# Substitutions in a minibinder against all-trans-phytoene synthase

The surface this binder covers on all-trans-phytoene synthase from Pseudomonadota is mostly helical, with some adjoining loop. It presents a patch of aromatic and aliphatic side chains, interspersed with polar and charged groups, several of them acidic. The binder is a helical miniprotein of 83 residues.

Target sequence: MRNKSELDQAYAFCLNMAKSHYENFPVASILLPKTLRRPIAVIYAFARTADDFADEDNIPAEDRLRLLNFYSQYLLEIADQSYVGNDPIFLALQDTVHRFNLPIQLLEDLLIAFRQDVVKSRYTTFNEVLDYCRFSANPVGRLLLHLQGPPTQQQLQQSDAICTSLQLINFYQDIVQDYTEQNRIYIPQDELAAIGIDEANLIQADTIILAPLLRSLYLRTEQIMSEGLELGSSLSGRLGWEIRAMTLGGLTTLSALIQQPDKALLNRPRLSRRTMIGVILNSAFKTRYKQITDRLLAT

Starting binder: MTLYEEIMAANRMFAIYEKFGEFWTEKQKRDLIAELERLERKLLRKFSAGEMTPEEFEHYLQLVYNRRDVERGLRKLRKRLAQ

Predicted structure:
């Protein structure tokens, strides 16, 4: 069917695409086990390309949805072992899915989130935000676990808690940017309405009035993250270290959000380079990781 | 020229860019980006009309990948010239 040279070229294409984006976040690439660099790059290339179609403002929404449906058709072909095209991402993805026995539904779940992004930019309730995270964030963590062999149900639940909370942290540290640049609001609409804030005036709202709502969202996020803290400790090697680093990094960012004064809550906290290096080092050992996470949760 | 023939000509120009693109001017890179975008729009019009085949969709993906590669090369050139 495909010779080794064509497959190696397809993987090289995906690695090059992932490298371009790693230039903004280089620390994560250091911790990855060598055996996982290829499959992770392929999953990233798939998700990034599909997300770019969803975000393409110059293409009508109907056409963006149809492009994403073509992606779903390729996933069905991969599941049926009937894909015979020449796209480098799908060639590499087909090999990765079969080599690691990845559930194809997790890749389709990402496309579901991207289709929602085309038509939906507001969320009525916090549960709707959590439902969105189930598709937009949680499949990434579940795919990562499957690369190491079939995960337990407990590991899947812990991964979901980490991924959901990381996504919520991104939402609530980027409120102004999401609204002004993307016309997106992840604060639940029913909760804005309950405190009398019209969404059209969100970034002009008195932050003292917003503060109890935002702090409630931070605490819910912290509670969700607390349900996943043991995942990285239950895994060995570099993958365990990577997961502990991501978890501790998220908690550190959330702690910085919580510590901002009420009138600064719409500002994005910036973690220093020294702080991020500390996250990597403190996550290297399970006992140190637990000491730091326990301390952050106590404050 | 047919749309297929235009796509193949653009792919041949990209193959030249892959070999020699470090020697291309900013204008040459911009011109290739514009041609790739033009062909992407033509394929999207077929797509909107319900006329795109799976083979044509993969041509569209290839055009998109090639355009992004030239755009990255253009950004690298601009960064070097700004230093």
């Amino acid at each position: 069917m495909r010779n080794k040279s064509e497959l190696d070229q397809a993987y090289a294409f995906c690695l090059n695409m992932a490298k371009s984006h790693y230039e903004n976040f280089p620390v994560a690439s250091i911790l990855l086990p060598k055996t996982l660099r290829r499959p992770i790059a392929v999953i990233y290339a798939f998700a990034r390309t599909a997300d770019d179609f969803a975000d393409e403002d110059n293409i009508p929404a109907e056409d963006r949805l149809r492009l994403l449906n073509f992606y779903s058709q390729y996933l069905l072909e991969i599941a049926d072992q009937s894909y015979v095209g020449n796209d480098p991402i799908f060639l590499a993805l087909q090999d990765t899915v079969h080599r690691f026995n990845l559930p194809i539904q997790l890749l389709e779940d990402l496309l579901i989130a991207f289709r929602q992004d085309v038509v939906k930019s507001r969320y009525t309730t916090f549960n709707e935000v959590l439902d969105y995270c189930r598709f937009s964030a949680n499949p990434v963590g579940r795919l990562l676990l499957h690369l190491q062999g079939p995960p337990t149900q407990q590991q899947l639940q812990q991964s979901d808690a980490i991924c959901t909370s990381l996504q919520l942290i991104n939402f609530y540290q980027d409120i102004v940017q999401d609204y002004t640049e993307q016309n997106r609001i992840y604060i639940p609409q029913d909760e804005l309405a309950a405190i009398g804030i019209d969404e059209a005036n969100l970034i002009q709202a008195d932050t003292i009035i917003l503060a109890p709502l935002l702090r409630s969202l931070y605490l819910r996020t912290e509670q969700i993250m607390s349900e996943g803290l043991e995942l990285g400790s239950s895994l060995s090697g570099r993958l365990g270290w990577e997961i502990r680093a991501m978890t501790l990094g998220g908690l550190t960012t959330l702690s910085a959000l919580i510590q901002q004064p009420d009138k600064a809550l719409l500002n994005r906290p910036r973690l220093s380079r020294r702080t991020m290096i500390g996250v990597i080092l403190n996550s290297a050992f399970k006992t140190r990781y637990k000491q730091i996470t326990d301390r952050l949760l106590a404050t | 020229m047919t749309l297929y023939e235009e796509i193949m000509a653009a792919n041949r120009m990209f193959a030249i860019y892959e070999k020699f693109g470090e020697f291309w001017t900013e204008k040459q890179k911009r011109d290739l980006i514009a041609e790739l975008e033009r062909l992407e729009r033509k394929l999207l019009r077929k797509f909107s009309a319900g006329e795109m085949t799976p083979e044509e969709f993969e041509h569209y993906l290839q055009l998109v990948y090639n355009r992004r590669d030239v755009e990255r090369g253009l950004r690298k050139l601009r960064k070097r010239l700004a230093q």

In the starting model, the binder meets the target with its second and third helices. Helix 2 sets L44, F47 and S48 against the stretch of target from I59 to F70. Helix 3 lays F57, Y60 and L61 across target F53, L67, F70, Y71 and Y74. From the same helix, E58 and Y65 reach the target loop around N86 and D87, and R68 pairs with target D52.

What follows is a ranked series of variants, each made from the running best and compared with it. All structures and outcomes here come from computation, and none has been measured experimentally.

## 1. Y60M

Y60M is predicted to be strongly unfavorable for binding the target. The tyrosine, on helix 3, rests against target F53 and L67. With methionine there, the binder cannot be placed reliably, so we have no new contacts to inspect. Methionine is still hydrophobic, which suggests that this site needs the breadth and rigidity of a ring. The starting design remains the running best.

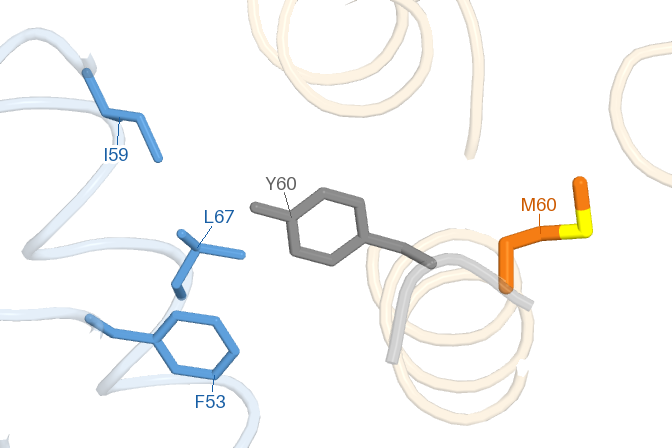
Y60M, laid onto the earlier design's pose, with the old side chain in gray, the new one in orange, and target F53, I59 and L67 in blue. Dashes in these pictures mark polar contacts in a single prediction; the text goes by what most predictions agree on, which may be fewer bonds.

## 2. E58S

The thing to know about E58S is that it weakens the modelled interaction with the target. The glutamate extends from helix 3 to hydrogen-bond with target Y83 and the backbone of N86, lying against G85 as it does so. Serine holds no persistent contact with the target. It is probably too short to reach the loop, and the glutamate stays.

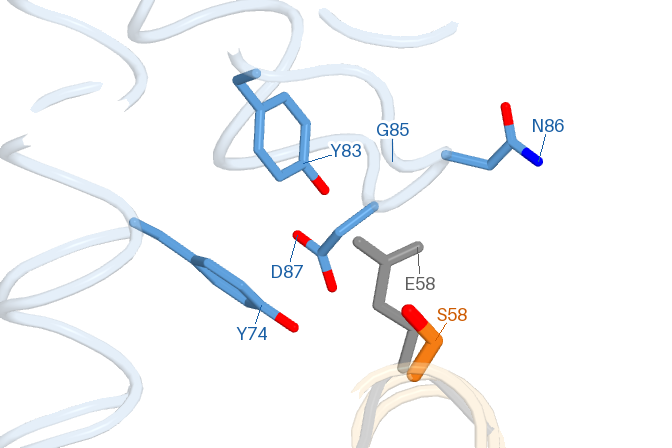
E58S beside target Y74, Y83, G85, N86 and D87.

## 3. Y65M

Put simply, Y65M is expected to make this binder stick to the target far less tightly. This helix 3 tyrosine nestles among target F13, D87, P88 and I89 and makes a hydrogen bond to D87. The methionine variant yields no trustworthy binding geometry. Ring and hydroxyl are removed together, so we cannot tell which matters more. Y65 is retained.

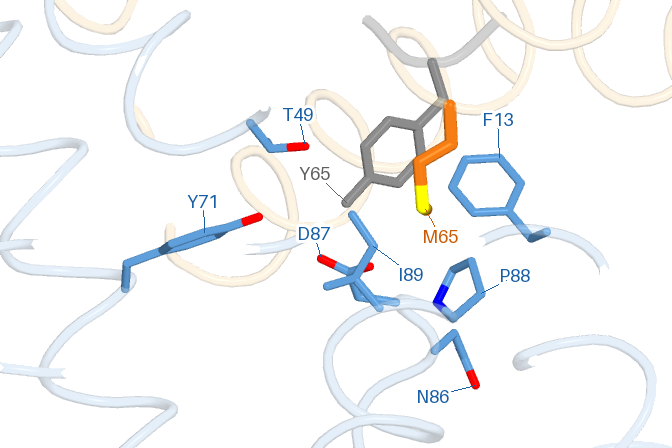
Y65M with surrounding target residues, including F13, D87, P88 and I89.

## 4. E58D

Applied to this binder, E58D is predicted to be roughly neutral for binding the target. Aspartate keeps the hydrogen bonds to target Y83 and the N86 backbone, gives up the contact with G85, and adds a hydrogen bond to Y74. Elsewhere, the backbone of binder P54 bonds to target Y74, and binder R68 gains a salt bridge with target E56.

Set beside the serine result, this suggests that the carboxylate matters more than its exact reach. The extra contacts bring no clear advantage, and the substitution is not carried forward.

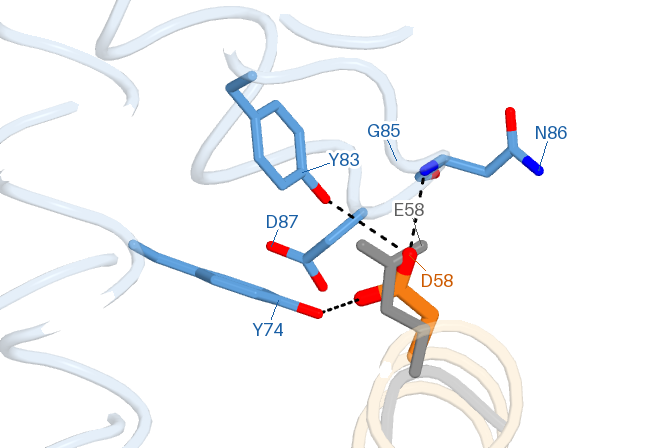
E58D with target Y74, Y83 and the loop from G85 to D87.

## 5. L61Q

L61Q greatly weakens predicted binding. The leucine projects from helix 3 onto the rings of target F53 and Y71, whereas the glutamine variant finds no convincing seat on the target. The likely problem is burying an amide, which must shed its water in a largely nonpolar site that offers little in return. We continue from the starting design.

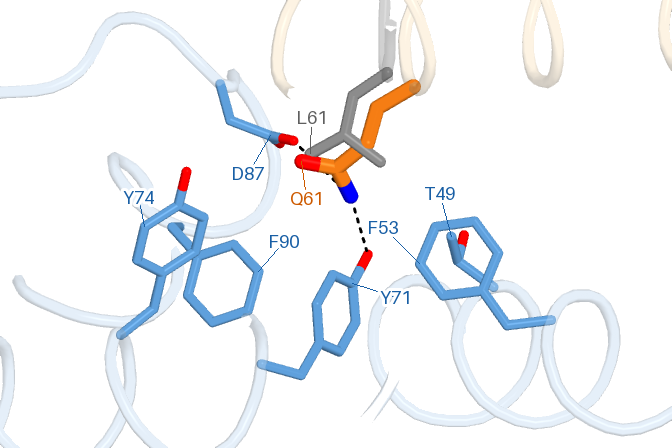
L61Q among target residues including F53, Y71, Y74 and F90.

## 6. P54K

P54K comes out as favorable for the computed interaction with the target. The proline, near the start of helix 3, only grazes target Y74. Lysine lies against that ring and forms a salt bridge with target E77, while binder E58 loses its contact with target G85.

Lysine seems well matched here, with methylenes to cover the aromatic surface and a terminal positive charge to meet the acid. The P54K variant becomes the running best.

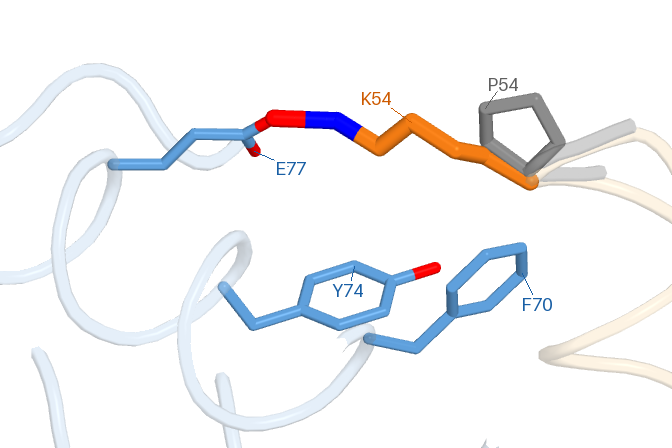
P54K alongside target F70, Y74 and E77.

## 7. F47Y

The main point about F47Y is that it sharply weakens the predicted interaction. The phenylalanine on helix 2 fits against target D63, R66, L67 and F70. Tyrosine loses that packing and is left with a hydrogen bond from its backbone to target R66. Helix 3 is affected too: binder L61 loses a contact it makes with target F90 in the running best, while binder E58 regains target G85.

Presumably the site cannot accommodate a hydroxyl at the tip of the ring, and the binder shifts in response. The substitution is dropped.

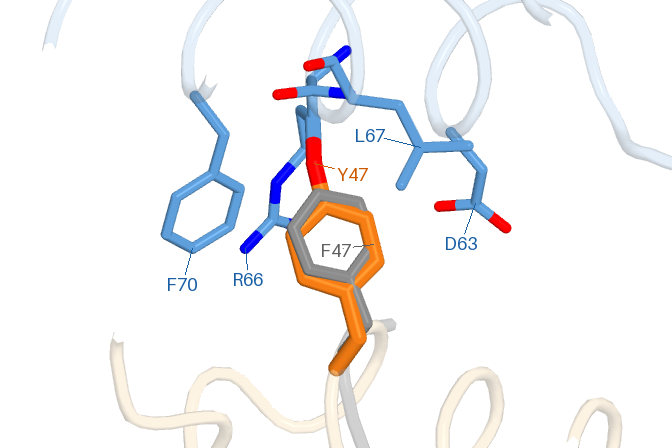
F47Y facing target D63, R66, L67 and F70.

## 8. R68K

In short, R68K is expected to leave the binder holding on about as tightly as before. The helix 3 arginine both leans on target D52 and forms a salt bridge with it, and lysine keeps only the salt bridge. A positive charge appears to be enough here, with no special need for the guanidinium group. The running best keeps its arginine.

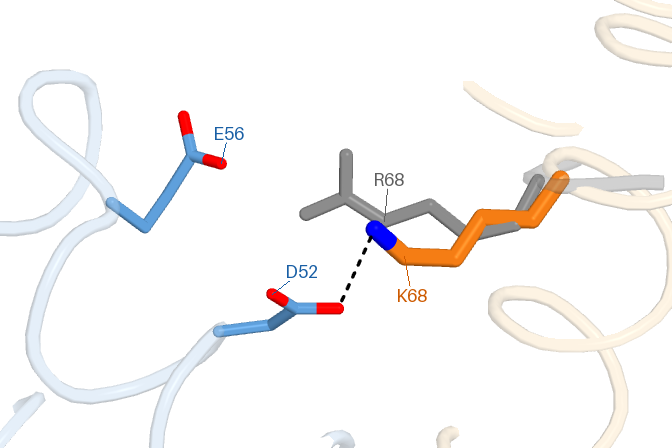
R68K near target D52 and E56.

## 9. E58I

In this binder, E58I is predicted to be highly detrimental to binding. With K54 in place, the glutamate lies against target Y74 and Y83, hydrogen-bonds to both, and also bonds to the backbone of target N86 and D87. Isoleucine replaces that network with nonpolar contacts to target Y74 and F90, and binder K54 picks up target F70.

The added packing apparently cannot pay for the lost hydrogen bonds. Isoleucine may also screen the target's polar groups from water more than a small serine would. Among the residues tried here, only the carboxylates hold up, and E58 stays.

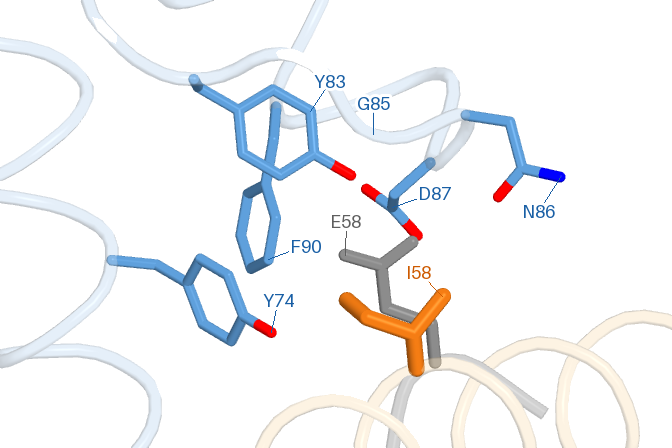
E58I with nearby target residues, including Y74, Y83, N86, D87 and F90.

## 10. S48D

S48D severely weakens binding in the model. The serine on helix 2 hydrogen-bonds to target D63, and aspartate instead puts a negative charge next to that carboxylate. It does form a salt bridge with target R66. Binder L44 also gains a contact with target L67, and binder R67 a salt bridge with target E56.

The simplest reading is that trading a hydrogen bond for close charge repulsion outweighs all of these gains. The running best is unchanged.

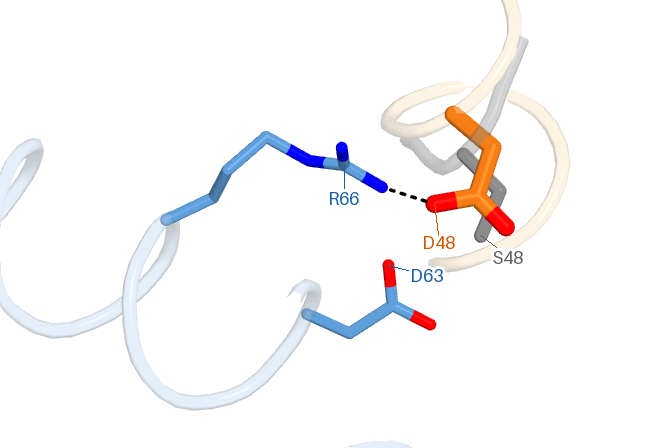
S48D next to target D63 and R66.

## 11. Y60F

Y60F has essentially no computed effect on binding the target. Phenylalanine covers target F53 and L67 just as tyrosine does. Taken with the large loss for methionine, this points to the ring as the useful part of the side chain and the hydroxyl as dispensable. With nothing clearly gained, the tyrosine is kept.

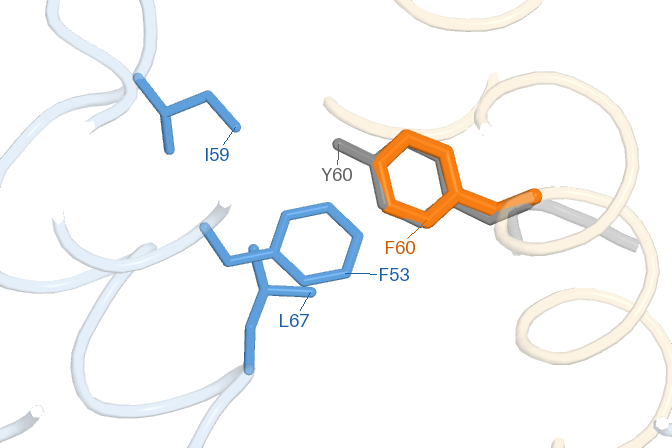
Y60F with target F53, I59 and L67.

## 12. F47L

What to know about F47L is that it strengthens the predicted interaction with the target. Leucine preserves the phenylalanine's contacts with target D63, R66, L67 and F70, and the new contacts appear elsewhere. Binder M52, in the loop between helices 2 and 3, now touches target F70, as does binder K54, and binder F57 reaches target F90.

A smaller hydrophobic side chain may let the neighboring parts of the binder settle closer, which would also fit the poor showing of the larger, more polar tyrosine. F47L joins P54K in the running best.

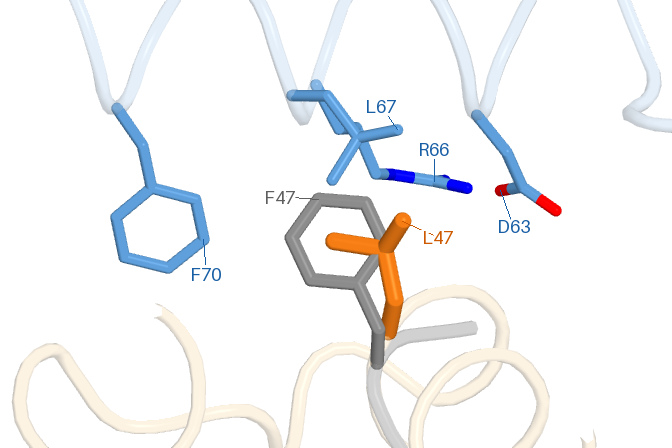
F47L against target D63, R66, L67 and F70.

## 13. N11E

Simply put, N11E is predicted to leave the binder sticking much as it did. The position is on helix 1, and neither asparagine nor glutamate makes a lasting contact with the target. The added charge seems too remote to matter to the interface, and it is not adopted.

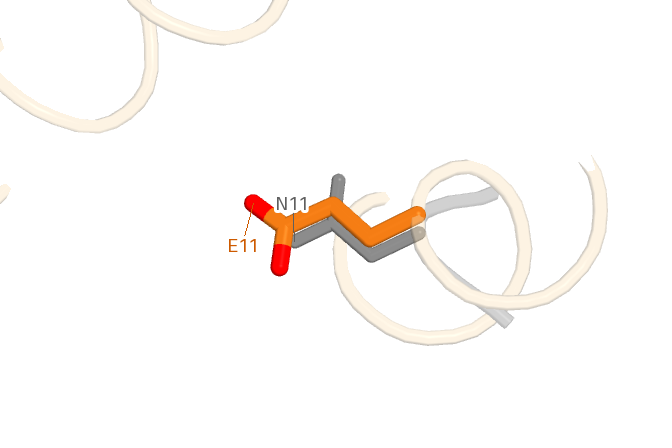
N11E, with no target residue close enough to be drawn.

## 14. E22P

Applied to the running best, E22P is predicted to be about neutral for binding. This is another helix 1 position, and it has no stable contact with the target before or after the change. Proline often disrupts helices, so a neutral result at the interface should not be read as a guarantee about folding stability. The glutamate is retained.

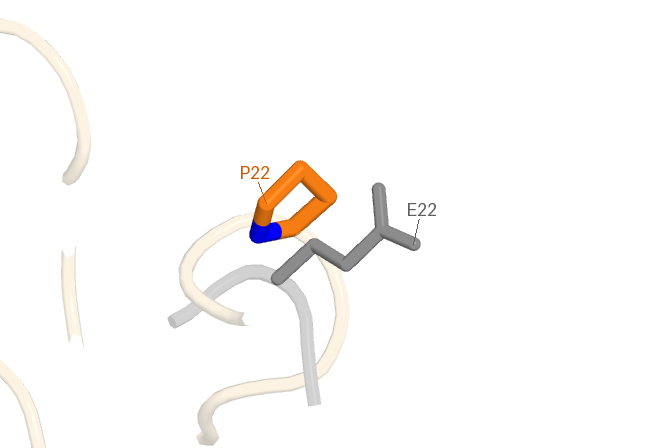
E22P, with no target residue near enough to appear.

## The resulting design

The best design overall is F47L+P54K, which ranks far above the start in predicted binding and has a confidently modelled interface.

Final binder: MTLYEEIMAANRMFAIYEKFGEFWTEKQKRDLIAELERLERKLLRKLSAGEMTKEEFEHYLQLVYNRRDVERGLRKLRKRLAQ

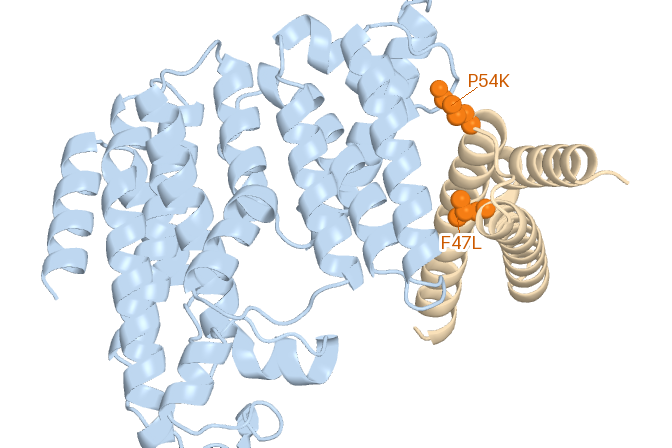
The whole final complex, with the target in pale blue, the binder in pale orange, and the side chains changed by F47L+P54K as orange spheres.

## What this target wants from a binder

The predictions favor a closely fitted nonpolar center on binder helices 2 and 3. At position 47, leucine does better than phenylalanine, and tyrosine does far worse. Position 60 takes an aromatic ring with or without a hydroxyl, position 61 favors leucine over a polar amide, and position 65 favors tyrosine, which both packs and hydrogen-bonds around target D87. Binder L44, M52 and F57 complete this face, although their preferences are untested.

Around that center, the models favor polar groups matched to their partners: serine at binder position 48 for target D63, lysine at 54 for target Y74 and E77, and a carboxylate at 58 for target Y74, Y83 and the loop backbone. Either arginine or lysine serves at 68, opposite target D52. The helix 1 substitutions tried make little difference.

The predictions argue against replacing the rings at 60 and 65 with methionine, adding polar groups at 47 or 61, removing the carboxylate at 58, and placing an acid at 48 beside target D63.